# Mutations in a minibinder against a YceI-like protein

The target is the lipid/polyisoprenoid-binding YceI-like domain-containing protein from Alphaproteobacteria.

Target sequence: MFKPRTLLFAILGSLVTLAACSQPSGSWSLNSESSSFSFVSVKNSSVLEASHFGTLTGSVSEDGNAHVAAQTETVETWVDVRNGRMVEHFFQSAQHPQLSVDTQIDLEAYDDMEIGETRRTELTLTVTIVSTPRTLYADVFVTRAGPDTVIVATAEPVMVDARDFGLGNAVEMLESLAGLDSVSPVAAVSAYLVYER

Starting binder sequence: SDVAAMSVDAAVERARELAEEEEYLQLYQFIKEIKEQANSGGDDSDHLEDIFDAIRAYAEEELDKSEPGLLLDRIVEGILDDS

Here is the predicted structure of the unmutated complex.
Amino acid sequence: MFKPRTLLFAILGSLVTLAACSQPSGSWSLNSESSSFSFVSVKNSSVLEASHFGTLTGSVSEDGNAHVAAQTETVETWVDVRNGRMVEHFFQSAQHPQLSVDTQIDLEAYDDMEIGETRRTELTLTVTIVSTPRTLYADVFVTRAGPDTVIVATAEPVMVDARDFGLGNAVEMLESLAGLDSVSPVAAVSAYLVYER
Amino acid sequence: SDVAAMSVDAAVERARELAEEEEYLQLYQFIKEIKEQANSGGDDSDHLEDIFDAIRAYAEEELDKSEPGLLLDRIVEGILDDS
Repeated sequence: MFKPRTLLFAILGSLVTLAACSQPSGSWSLNSESSSFSFVSVKNSSVLEASHFGTLTGSVSEDGNAHVAAQTETVETWVDVRNGRMVEHFFQSAQHPQLSVDTQIDLEAYDDMEIGETRRTELTLTVTIVSTPRTLYADVFVTRAGPDTVIVATAEPVMVDARDFGLGNAVEMLESLAGLDSVSPVAAVSAYLVYER
Repeated sequence: SDVAAMSVDAAVERARELAEEEEYLQLYQFIKEIKEQANSGGDDSDHLEDIFDAIRAYAEEELDKSEPGLLLDRIVEGILDDS
């Protein structure tokens, strides 16, 4: 009796930017250790649980292209079996290793920020989950925390509906595997992102 | 529909294969399609109900024997509860 081995995955994407040993003047990179990307889900109509991703990357280019990605295999729900099920069946991390958020920032609008200043703005986001892009909107605070430090934080949670990404059946399947009465397909997402240059 | 064309034995074998391979999303979609088409009231509804009932009986036989069997049973019961 033999189980098939896990397929070997192509290791192509993670090495693309190792030549980025010098950042262009004016570009920003995400400090993963100081950043968080978390979500609250609802099971059985009223049980709220917070989860997060363990590995984040991100950048803001000189042209104002802002990016953050989470390695979906690092999802932490505080239940080991659920982590594995989400990696395999929800995120499908072997084929879709990252989820991402992209937006365009008018960097010139922020040139006059004083250190310690905070501004509130709405961003138009392209959120990509399981290689499926969708437009969402986020209300955020932008803080100039230092000469080379900017913090972006959600001012209100972003409501993300898995059905918009074609993942409604995945949520229902996970609900069934866990023996739950219900799992909401909508999660409330929060982020605290520290960019450095 | 592709599921209505399957024999009862072929459909049970497909559910068994998907469960053994731990392809639970495909398994869920397969069984949900069968149940939704059975509920539609079309010409194939009796045959599709026979398929669903056979998969359910197989799952009940297997639920105490292995994790794939338990999870197959949970998928079947979750789809039934939603219908």

All structures and outcomes here come from comparing computed models, not from measurement.

## Y28F and D81K

In the starting binder, Y28 on helix 2 packs against target N169, E172 and M173 and hydrogen-bonds to E172, while D81 on helix 4 has no steady partner. With Y28F and D81K, predicted affinity rises sharply, and this variant becomes the parent, the design on which further mutations are made.

F28 keeps the packing without the hydrogen bond. K81 forms a salt bridge with target E175 and a hydrogen bond to the backbone of target D181. A positive charge probably suits this acidic patch, although the two mutations are tested together.

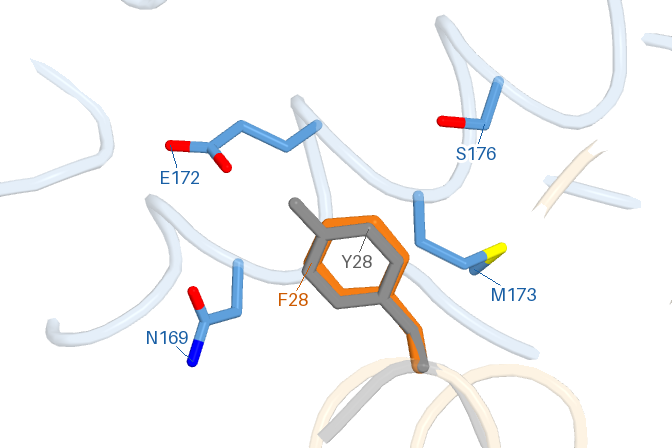
Y28F beside target N169, E172 and M173, with the old side chain in gray, the new one in orange and target residues in blue. In every panel, a dashed line is a polar contact in that particular model; some don't hold up in repeat predictions, and the text doesn't count them.

## R74K and K81R

Binder R74 rests against target L177 and hydrogen-bonds to its backbone, and K81 engages target E175 and D181. In our screen, R74K with K81R is predicted to weaken binding, so the parent stays.

K74 keeps the packing but loses the hydrogen bond, and R81 only grazes target loop residues G179, L180 and D181. Both charges are preserved, which suggests that side-chain length and shape also matter.

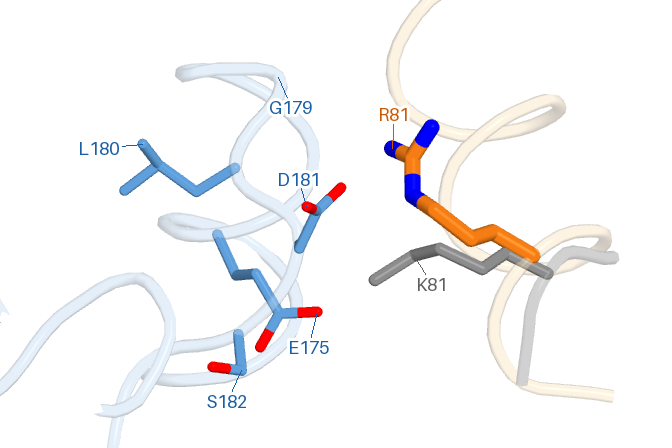
K81R with target E175, G179, L180 and D181.

## F28T and R74L

Binder F28 lies against target N169, E172 and M173, while R74 holds target L177. Swap in F28T and R74L, and the design is predicted to bind far more weakly than the parent.

The variant has no reliable modelled pose, so its contacts are unknown. Threonine offers much less packing surface than a ring, and the leucine side chain cannot donate a hydrogen bond; either loss could contribute.

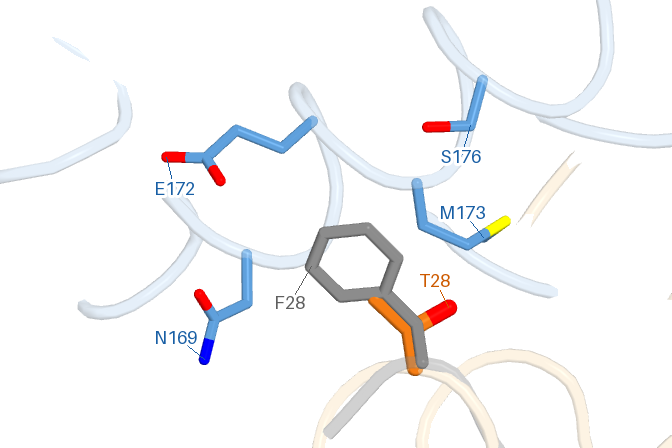
F28T laid onto the parent's pose, near target N169, E172 and M173.

## L71R

Consider L71R, which replaces a helix 4 leucine that contacts target L177. Relative to the parent, predicted affinity is greatly lowered.

R71 still reaches L177 but brings its positive charge close to target R85. Repulsion, together with the cost of putting a charge at a hydrophobic contact, is the likely cause.

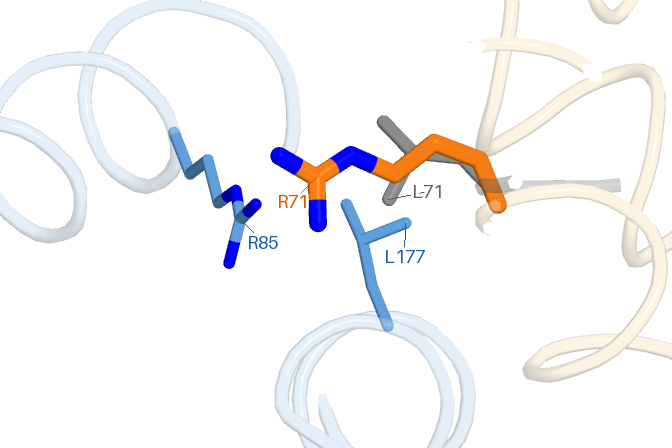
L71R with target R85 and L177.

## Y24F, G78P and D82H

Binder Y24 contacts target H89 and L177, G78 just brushes target S176, and D82 sits near the like charges of target E172 and E175. Together, Y24F, G78P and D82H are predicted to weaken binding severely.

No dependable binding geometry emerges. Proline within helix 4 is a plausible culprit because it interrupts backbone hydrogen bonding, but its effect cannot be separated from the others.

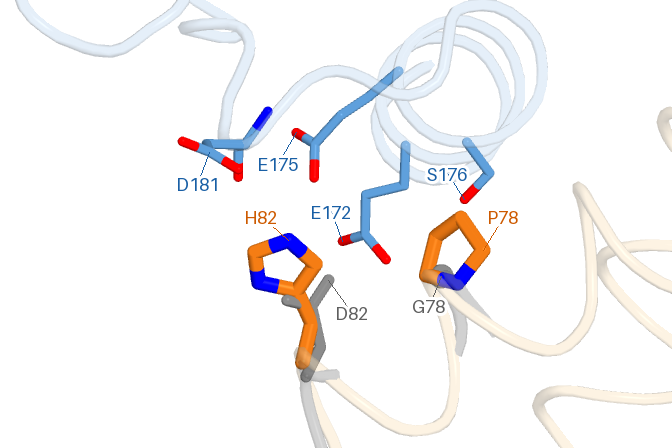
D82H and G78P laid onto the parent's pose, with target E172, E175, S176 and D181.

## F28Y

The parent's F28 packs against target N169, E172 and M173. Restore the hydroxyl with F28Y, and the result is a weaker predicted binder.

Y28 keeps those partners and regains the hydrogen bond to E172, while binder Y24 picks up target M173. These added contacts do not explain the decline. In this setting, the hydrogen bond may not repay the cost of removing water from the hydroxyl.

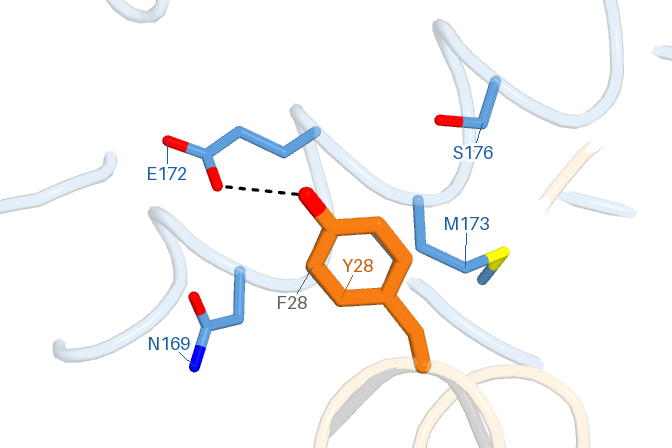
F28Y with target N169, E172, M173 and S176.

## R14E and G78S

Consider R14E, at a helix 1 position with no steady target contact, together with G78S, where the binder's glycine lightly touches target S176. Modelled affinity falls far below the parent's.

E14 also lacks a steady partner. S78 now presses against S176, and binder K81 loses its salt bridge to target E175. Even a small side chain at 78 may displace helix 4, although the charge reversal at 14 could instead disturb the binder itself.

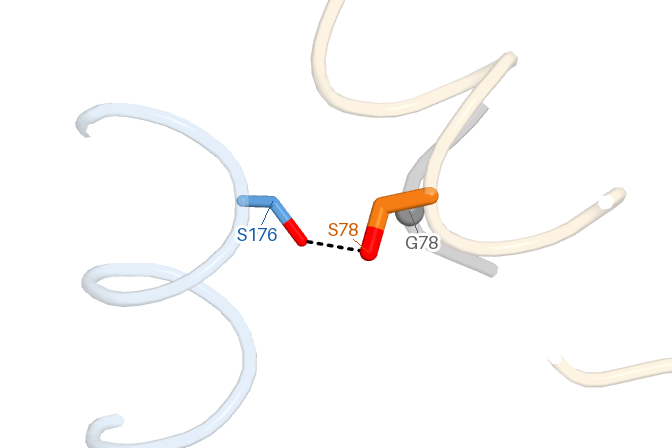
G78S beside target S176.

## L25V, F28Y and L71I

Binder L25 contacts target A170 and M173, F28 covers target N169, E172 and M173, and L71 meets target L177. In our screen, combining L25V, F28Y and L71I is predicted to weaken binding.

V25 contacts N169 and A170, Y28 hydrogen-bonds to E172 but leaves N169, and I71 stays on L177. Binder Y24 and I75 move from L177 to M173, and binder E22 approaches target E88. This rearranged interface may fit less well, but no single mutation can be blamed.

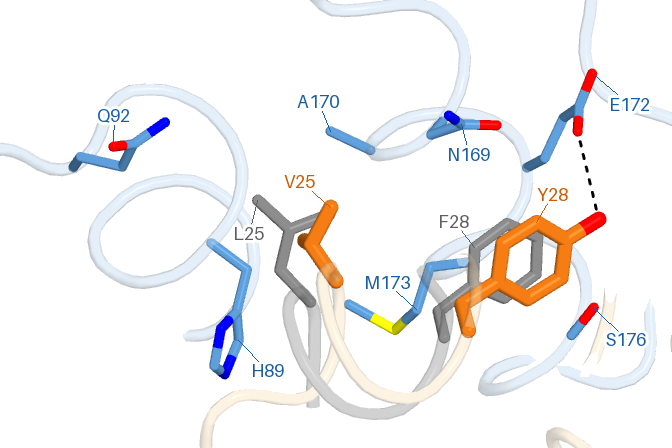
F28Y and L25V with target H89, N169, A170, E172 and M173.

## V12I and F28Y

Binder V12 on helix 1 has no consistent target partner, whereas F28 touches target N169, E172 and M173. Swap in V12I and F28Y, and the variant is expected to bind far more weakly than the parent.

The contacts match those of F28Y alone and do not explain the larger loss. That comparison points to I12, whose extra bulk may alter the binder's internal packing.

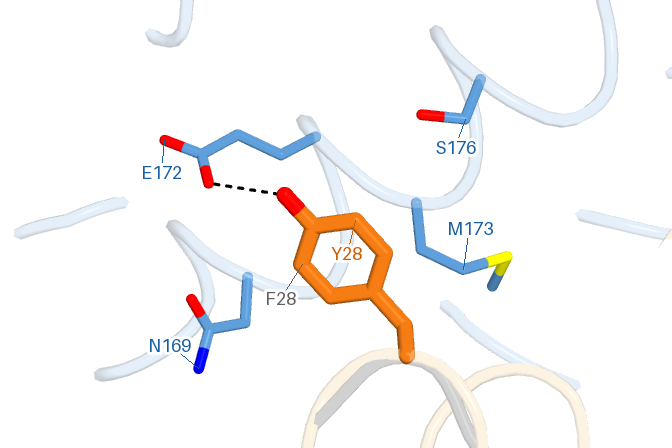
F28Y beside target N169, E172, M173 and S176.

## D82K

Consider D82K, which reverses a negative charge on the binder close to target E172 and E175. Relative to the parent, predicted affinity is raised, and this variant becomes the new parent, carrying Y28F, D81K and D82K.

K82 forms a salt bridge with E175. The gain belongs to this one mutation and most likely comes from replacing repulsion with attraction.

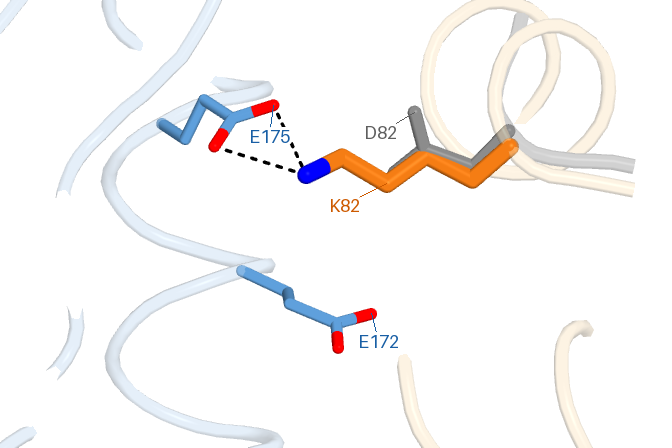
D82K with target E172 and E175.

## K32Y, K81A and K82T

Binder K32 hydrogen-bonds to target N169 and pairs with target E172. In this parent, K81 bonds to the target backbone at L180 and D181, and K82 pairs with target E175. The combination of K32Y, K81A and K82T is predicted to weaken binding greatly.

The variant cannot be placed on the target with confidence. Removing these lysines probably strips away much of the charge complementarity, though their individual shares are unknown.

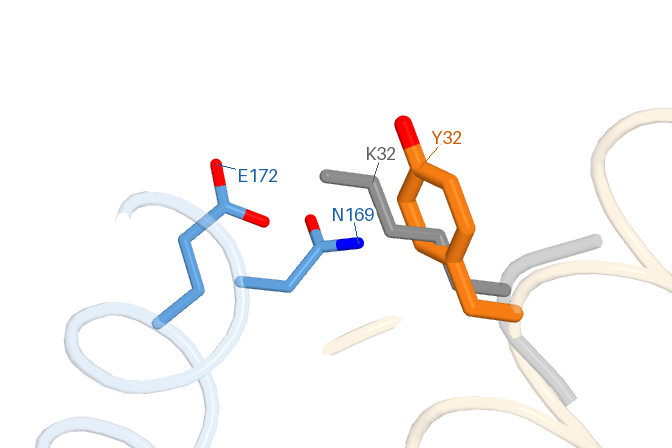
K32Y with target N169 and E172.

## F28L, K32R and L71M

Binder F28 and K32 both engage target N169 and E172, with F28 also on target M173 and L71 on target L177. Introduce F28L, K32R and L71M, and the design ends up a far weaker predicted binder.

Each new residue keeps its predecessor's partners, so the contacts explain little. Binder E22 does move near the like charge of target E88, and leucine may cover the target helix less fully than a ring.

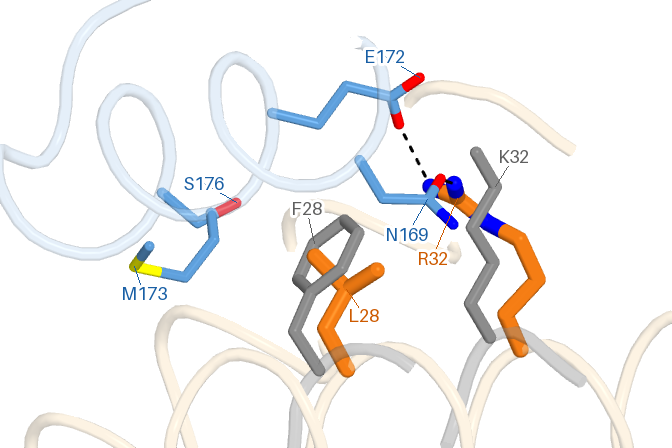
F28L and K32R with target N169, E172 and M173.

## L71F

Consider L71F, which enlarges a binder side chain resting on target L177. Computed affinity is much lower than the parent's.

F71 still contacts L177, and binder Y24 gains target M173, so no lost contact accounts for the drop. Alongside L71R, the result suggests that this site has little room for a large side chain, charged or not.

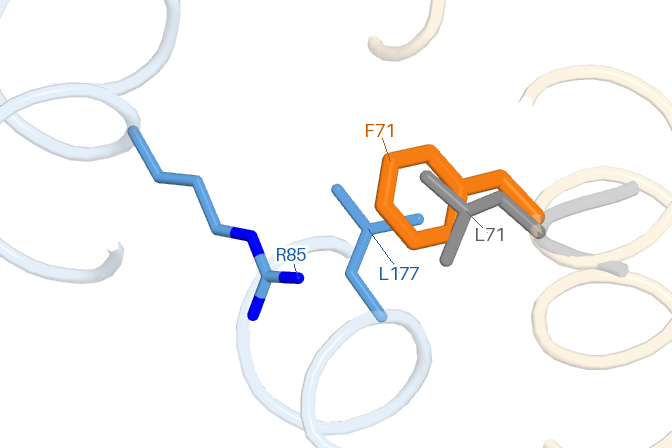
L71F beside target R85 and L177.

## F28W, L71Y and G78S

Binder F28 sits on target N169, E172 and M173, L71 meets target L177, and G78 skims target S176. In our screen, F28W, L71Y and G78S together are predicted to weaken binding drastically.

No trustworthy pose is obtained. All three mutations add bulk, so crowding is a reasonable inference, consistent with the earlier enlargements at 71 and 78.

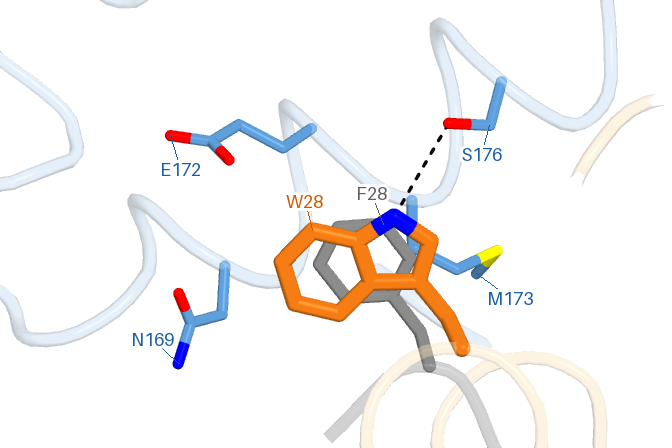
F28W with target N169, E172, M173 and S176.

## L25V, F28Y and L71V

In the parent, L25 contacts target H89, A170 and M173, F28 contacts target N169, E172 and M173, and L71 contacts target L177. Swap in L25V, F28Y and L71V, and the variant is predicted to be a stronger binder. All three mutations are kept.

V25 lies against N169 and A170, Y28 retains all the ring's partners and hydrogen-bonds to E172, and V71 stays on L177. Binder Y24 and I75 shift from L177 to M173, and binder E22 nears target E88.

The same shifts occur in the L71I combination, which fares worse than its own parent, so they cannot alone explain the gain. That variant differs in having I71 and D82, and its Y28 misses N169. The smaller V71 may let tyrosine settle better, but K82 could also change how these mutations combine.

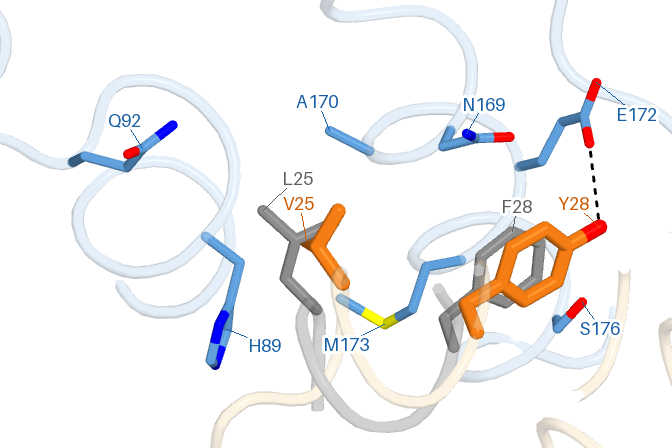
F28Y and L25V beside target H89, N169, A170, E172 and M173.

## L25V, L71V, D81K and D82K together

The last variant is the best overall, with far stronger predicted binding than the start and a confidently modelled interface. Position 28 is again tyrosine, leaving four net mutations.

Final binder sequence: SDVAAMSVDAAVERARELAEEEEYVQLYQFIKEIKEQANSGGDDSDHLEDIFDAIRAYAEEELDKSEPGLVLDRIVEGILKKS

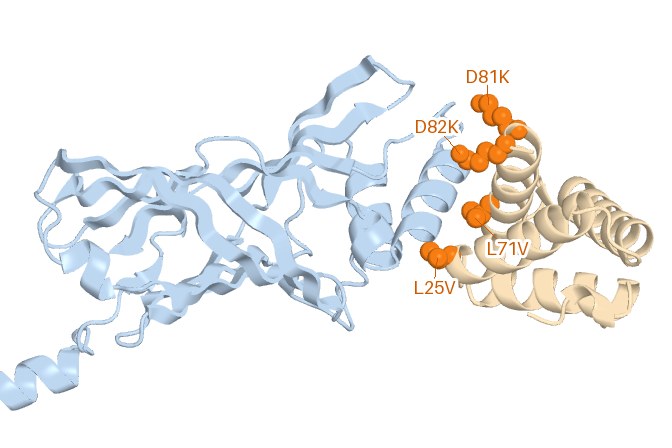
The whole final complex, with the target in pale blue, the binder in pale orange and side chains that differ from the start as orange spheres.

## What this target wants from a binder

The predictions favor positive charges facing the target's acidic residues. In the final model, binder K32 pairs with target E172, K82 with target E175, and K81 with target D181. The evidence is cleanest for K82. Arginine appears preferable at binder position 74, where it hydrogen-bonds to the backbone of target L177, although it is never changed alone.

Binder positions 24, 25, 28, 71 and 75 carry the packing against target H89, N169, A170, M173 and L177. Position 28 favors phenylalanine or tyrosine depending on context: phenylalanine does better with leucines at 25 and 71, while the best design combines tyrosine with valines. Position 71 suits a compact aliphatic side chain.

The predictions argue against an acid at binder position 82, a bulky or positive residue at 71, and removing the interface lysines together. Glycine is the safest choice at 78, though its replacements always accompany other mutations. An added hydrogen bond or a conservative swap does not ensure stronger predicted binding, so packing mutations are best judged in combination.